Target, an IrrE N-terminal-like domain-containing protein from Spirosoma: MVPELQGTPASVDPLTGTMLVSAQWWNSASFDERLFVLLHECGHLEAQGGEFEADRWALDTYAQKGYSLKGAVLAFTHIMPFTTTEQYQRGTALLRQALQLQHSPTGSNR

Starting nanobody: EVQLVESGGGVVQPGGSLRLSCVASRITVSDNIMAWYRQTPGNQRDWLATIVGTHIKFYADSVKGRFTVSRDNAKNTVYLQMNSLRPEDTALYYCRDFFGDYWGQGTLVTVSS

The two are predicted to dock like this:
């Protein structure tokens, strides 16, 4: 698990589109950890919403591009420290979204 | 073939407790995301709880604070501890690999006076 003490693993400036990524975290992160974090930050730019909307956009993109939904969930749970109620609510929302995407026809609308 | 065998169901009064067990074969519970569901007659199966790794657990609002999911990797077994049971918890209970497609026979829990 990446320690929370080193700050957030990534951030994006919504005005410039500039993304900052912790080098220490990046070097130790798995493929899915890197990908989910990058897509989450892109979700802030695309969805222009809070953390739940960015998570949703990231997992939707995982499904659209054919990446492993299991991989995304495992990455999320490894990255997140789960020290707040909101963090658990984000996890619950992600699992419910994964169930829905798992049962959707491939390439169908949302 | 993946097999998941649920057990531990029974009849209990409101306010009581039960512990369900799910013994897995042909999958390793420690490598997978494991979940519990329940179903009442005429309804779809409802998700209840999910365990990822040893300690990361998620619950549906209807059971949060009353149910606890856990696993014993050495026994390849997942558990659901159910406390403060209510009549509306009466259902057939299933465990499942969250991303899998197999359903077992389930174990029946009846909560009644």

The site is a largely helical surface, where target L69, V73, L74, L95, A98 and L99 offer hydrophobic packing among the polar K70, T77 and Q102. A target loop adds M80, P81 and F82. The nanobody starts with F58 of CDR2 and F99 of CDR3 making its broadest contacts, while framework W47 lies against target T92, R96 and L99. Residues are numbered sequentially along each chain, not by an antibody scheme.

All structures and binding outcomes here are computational predictions, not experimental measurements. Each trial is compared with the reference, the best design so far.

## Trial 1: Position 99

F99→Y in CDR3 ranks far worse than the starting design. The phenylalanine sits among target L69, K70, V73, A98 and Q102, with a backbone hydrogen bond to Q102. An added hydroxyl may be hard to accommodate in this mostly nonpolar spot, but the variant cannot be placed reliably on the target, so that remains an inference.

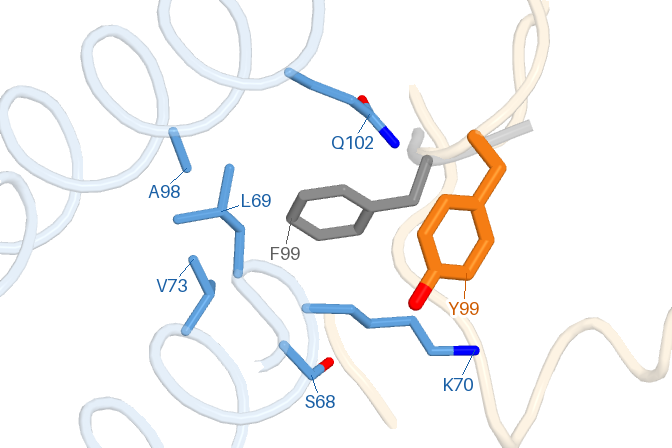
Binder F99→Y, with the old side chain gray, the new one orange, and target residues including L69, K70, V73 and Q102 blue. Throughout, dashed lines are the polar contacts of just the one model drawn; a bond that most other predictions lack is treated as absent in the text.

## Trial 2: Positions 28 and 53

Predicted affinity falls with T28→D/G53→L. Position 28 in CDR1 has no stable contact as either residue, and the new leucine in CDR2 only grazes target T77. The contacts do not explain the loss, though the loop may miss the flexibility of glycine.

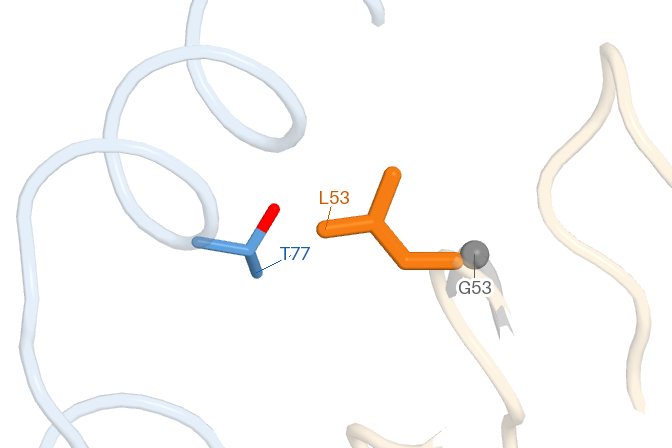
Binder G53→L beside target T77.

## Trial 3: Positions 32 and 56

N32→V/I56→F is computed to be unfavorable. In CDR1, valine cannot make the side-chain hydrogen bond that asparagine offers to target K70. In CDR2, F56 keeps the isoleucine's contact with target F82 but loses T77, as does binder F58. Either mutation could be responsible.

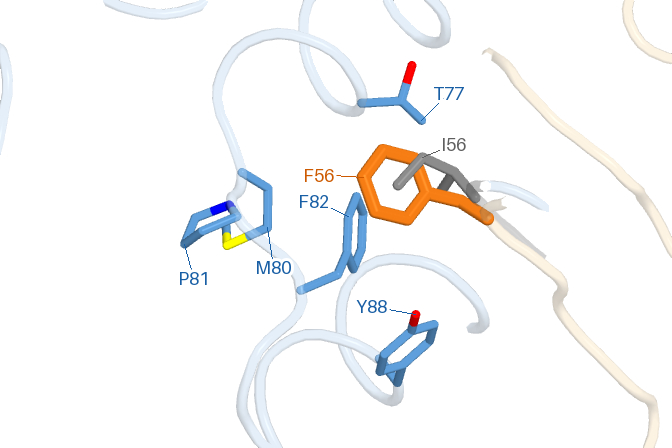
Binder I56→F with target T77, M80, P81, F82 and Y88.

## Trial 4: Positions 58 and 99

F58→W/F99→V brings a large predicted loss. In the reference, F58 spans target T77, F82, Y88, G91 and L95. Tryptophan may crowd that space, while valine may underfill the space F99 occupies. The model finds no dependable binding orientation, and the two effects cannot be separated.

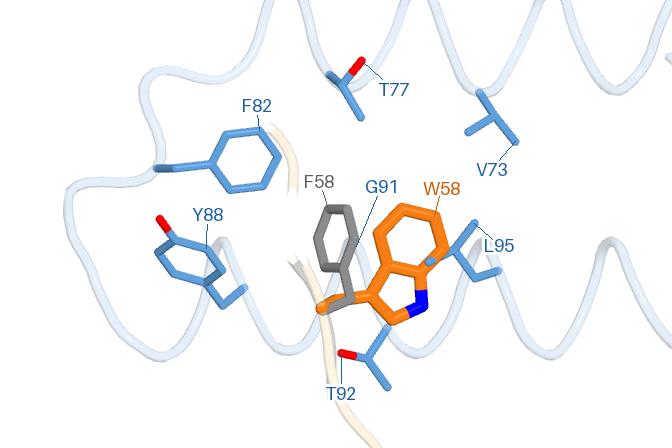
Binder F58→W, laid onto the reference pose, among target T77, F82, Y88, G91 and L95.

## Trial 5: Positions 98 and 99

Replacing both CDR3 rings, F98→T/F99→L, is expected to hurt. T98 still meets target L99 but gives up L95 and the backbone hydrogen bond to Q102, and the new leucine no longer reaches target V73. Elsewhere, binder I33 loses target L74, and binder W47 loses T92 and R96. The rings may therefore help seat the whole nanobody.

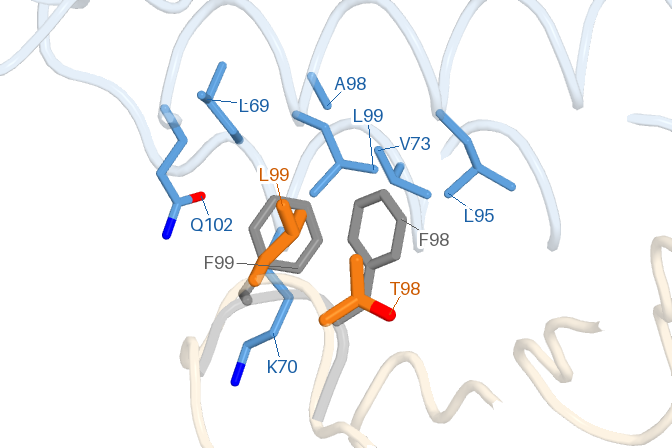
Binder F98→T/F99→L with target V73, L95, A98, L99 and Q102.

## Trial 6: Positions 29 and 33

With V29→L/I33→V in CDR1, predicted affinity rises, and this design becomes the reference. The contacts give no clear reason. Position 29 has no lasting contact before or after, V33 keeps target L74 but drops V73, and binder F99 loses target A98. An effect on the shape of CDR1 is possible.

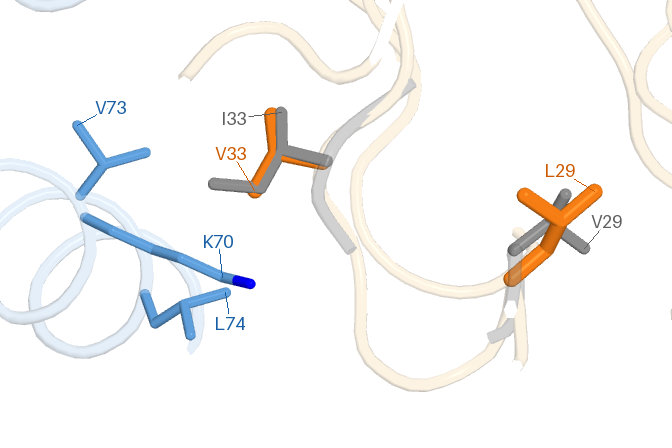
Binder V29→L/I33→V with target K70, V73 and L74.

## Trial 7: Positions 56 and 58

I56→L/F58→Y in CDR2 is computed to be strongly unfavorable. L56 stays on target F82 and trades T77 for Y88. Y58 hydrogen-bonds to the backbone of target G91 and lies against T92 and L95, but leaves T77, F82 and Y88. Framework Y37 and W47 also lose target L99 and T92, respectively. The new hydrogen bond seems a poor exchange for the lost packing, though this trial alone cannot assign the cost.

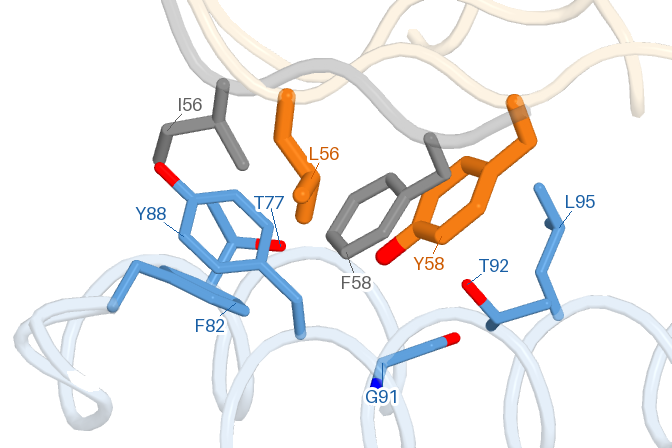
Binder I56→L/F58→Y with target T77, F82, Y88, G91, T92 and L95.

## Trial 8: Positions 56 and 58 again

I56→T/F58→Y ranks worse than the reference. Threonine preserves the contacts with target T77 and F82, although it offers less nonpolar surface. This time Y58 hydrogen-bonds to target T77 and retains F82, G91 and L95, but again loses Y88. Both mutations add a hydroxyl to a patch that may prefer hydrocarbon.

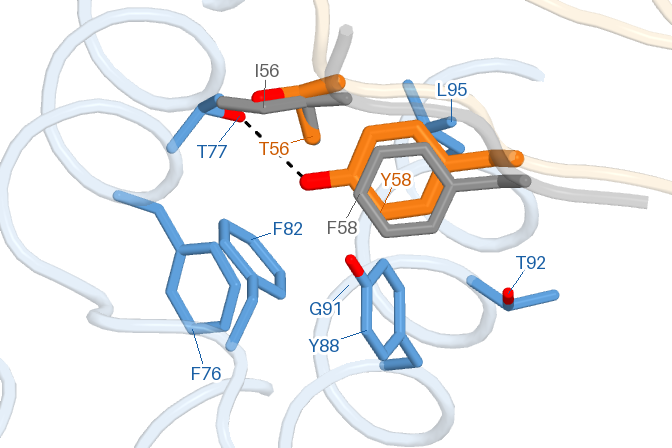
Binder I56→T/F58→Y near target T77, F82, Y88, G91 and L95.

## Trial 9: Position 33

The reversion V33→I leaves predicted affinity about the same, so the reference keeps valine. Isoleucine regains target V73, and binder F99 regains A98, to no evident benefit. Since either residue serves at 33, the predicted gain in trial 6 probably comes from V29→L, acting indirectly.

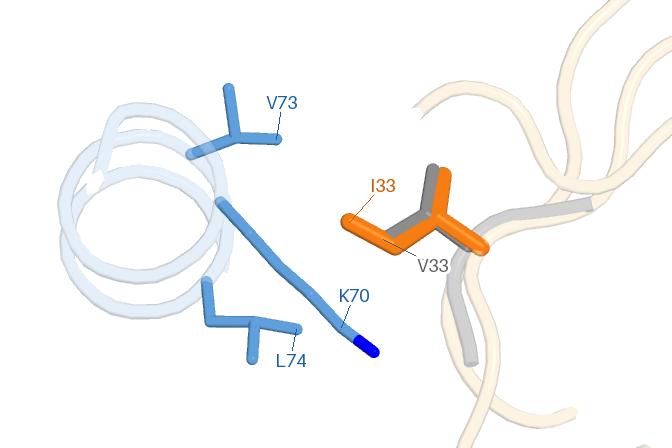
Binder V33→I beside target K70, V73 and L74.

## Trial 10: Positions 50 and 52

T50→S/V52→I in CDR2 gives a predicted loss. Without the threonine's methyl group, S50 only brushes target L95, while I52 rests on target T77 as valine does. Binder F99 picks up target A98, but binder V33 and Y37 lose L74 and L99. Looser packing is a plausible cause, with neither mutation isolated.

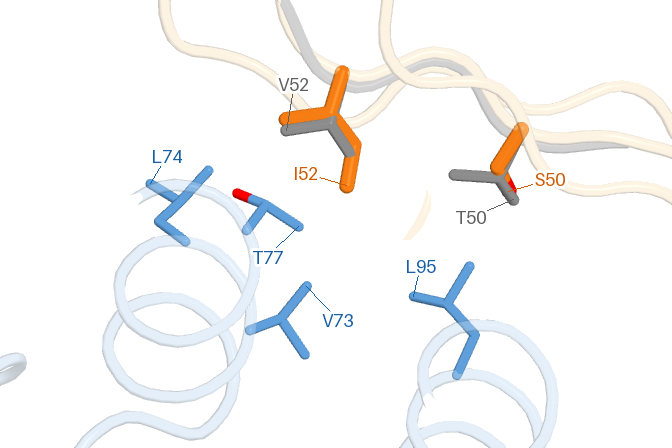
Binder T50→S/V52→I with target V73, L74, T77 and L95.

## Trial 11: Position 56

On its own, I56→L is expected to help and is carried forward. Leucine keeps target T77 and F82 and also reaches Y88, although binder F58 loses T77. Branching farther from the backbone may suit this aromatic patch better. The design in trial 7 differs from this one only by Y58, which ties that large predicted loss to the tyrosine, at least alongside L56.

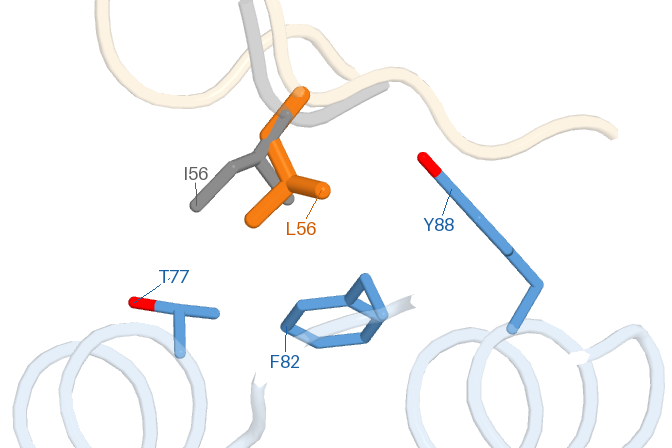
Binder I56→L with target T77, F82 and Y88.

## Trial 12: Position 31

D31→Y in CDR1 ranks about level with the reference and is not kept. By now the aspartate only skims target K70, and tyrosine finds no consistent partner. The position appears too peripheral for this swap to matter.

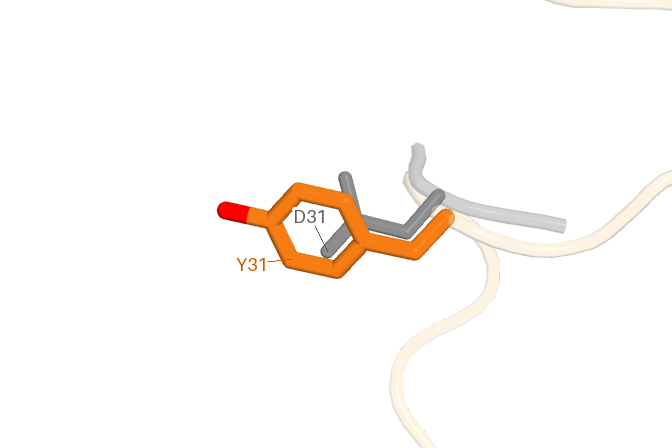
Binder D31→Y, with no target residue near enough to draw.

## Trial 13: Positions 54 and 55

T54→R/H55→G in CDR2 yields a predicted gain and becomes the reference. Neither original residue engages the target steadily, but R54 hydrogen-bonds to the backbone of target T77, M80 and P81. Arginine is long and rich in donors, which suits exposed carbonyls where a helix gives way to a loop. Binder N32 also recovers its hydrogen bond to target K70, and binder F58 and F99 regain T77 and A98. G55 has no stable contact but may help the loop turn, so the credit belongs to the pair.

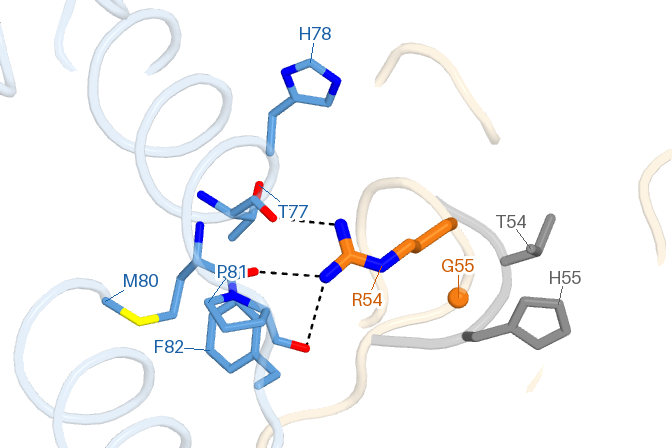
Binder T54→R/H55→G, with the old binder laid onto the new pose, beside target T77, H78, M80, P81 and F82.

## Trial 14: Position 50

Predicted affinity falls sharply with T50→L. Leucine meets target L95 just as threonine does, but binder F58 loses target T77 and binder F98 loses A98. The extra bulk may disturb the seating of both rings. Taken with trial 10, this suggests that threonine is close to the size the space allows.

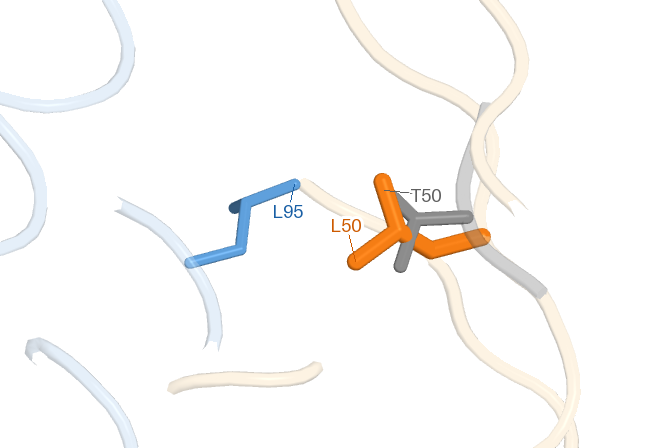
Binder T50→L next to target L95.

## Trial 15: Position 99 again

F99→L alone ranks far worse. The leucine retains target L69, K70, A98 and Q102, adds target L99 and a backbone hydrogen bond to Q102, and loses V73, as in trial 5. Even a new salt bridge from binder D97 to target K70 does not compensate. Given the tyrosine and valine variants, this spot seems to prefer a flat, wholly nonpolar ring.

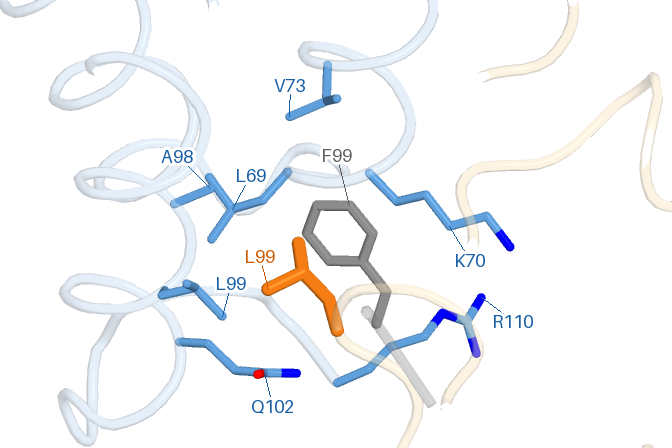
Binder F99→L among target L69, K70, V73, A98, L99 and Q102.

## Trial 16: Positions 32 and 54

N32→K/R54→T is expected to hurt. K32 loses the hydrogen bond to target K70 and may be repelled by its charge, while T54 gives up the bonds to the backbone of target T77, M80 and P81. Binder L56 gains target Y88, but binder V52 and F99 lose T77 and A98. The result fits a role for both polar anchors without showing which matters more.

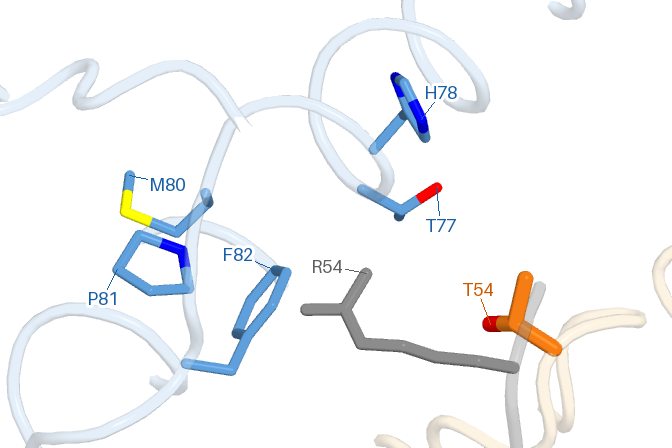
Binder R54→T with target T77, H78, M80, P81 and F82.

## The resulting design

The best design is that of trial 13, which carries V29→L/I33→V/T54→R/H55→G/I56→L. It ranks far better than the start, and its interface is predicted with confidence.

Its sequence: EVQLVESGGGVVQPGGSLRLSCVASRITLSDNVMAWYRQTPGNQRDWLATIVGRGLKFYADSVKGRFTVSRDNAKNTVYLQMNSLRPEDTALYYCRDFFGDYWGQGTLVTVSS

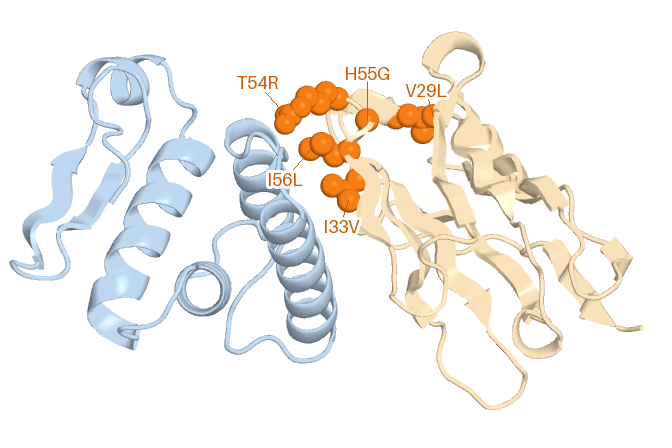
The whole complex, with the target pale blue, the binder pale orange, and side chains that differ from the start as orange spheres.

## What this target wants

The predictions favor a hydrophobic core built on two binder phenylalanines: F58 against target T77, F82, Y88, G91 and L95, and F99 against L69, K70, V73, A98 and Q102. Binder W47, V52 and F98 extend that packing, with a compact threonine at 50 and a leucine at 56.

Around this core, they favor hydrogen bonds from binder N32 to target K70 and from binder R54, accompanied by G55, to the backbone of target T77, M80 and P81. In CDR1, leucine at 29 appears to help indirectly, 33 accepts valine or isoleucine, and 31 tolerates tyrosine.

The models argue most clearly against tyrosine at binder 58 or 99 and leucine at 50 or 99. They also discourage trading the fit of either ring for a new polar contact, since neither a hydrogen bond nor a salt bridge rescues predicted affinity in those variants.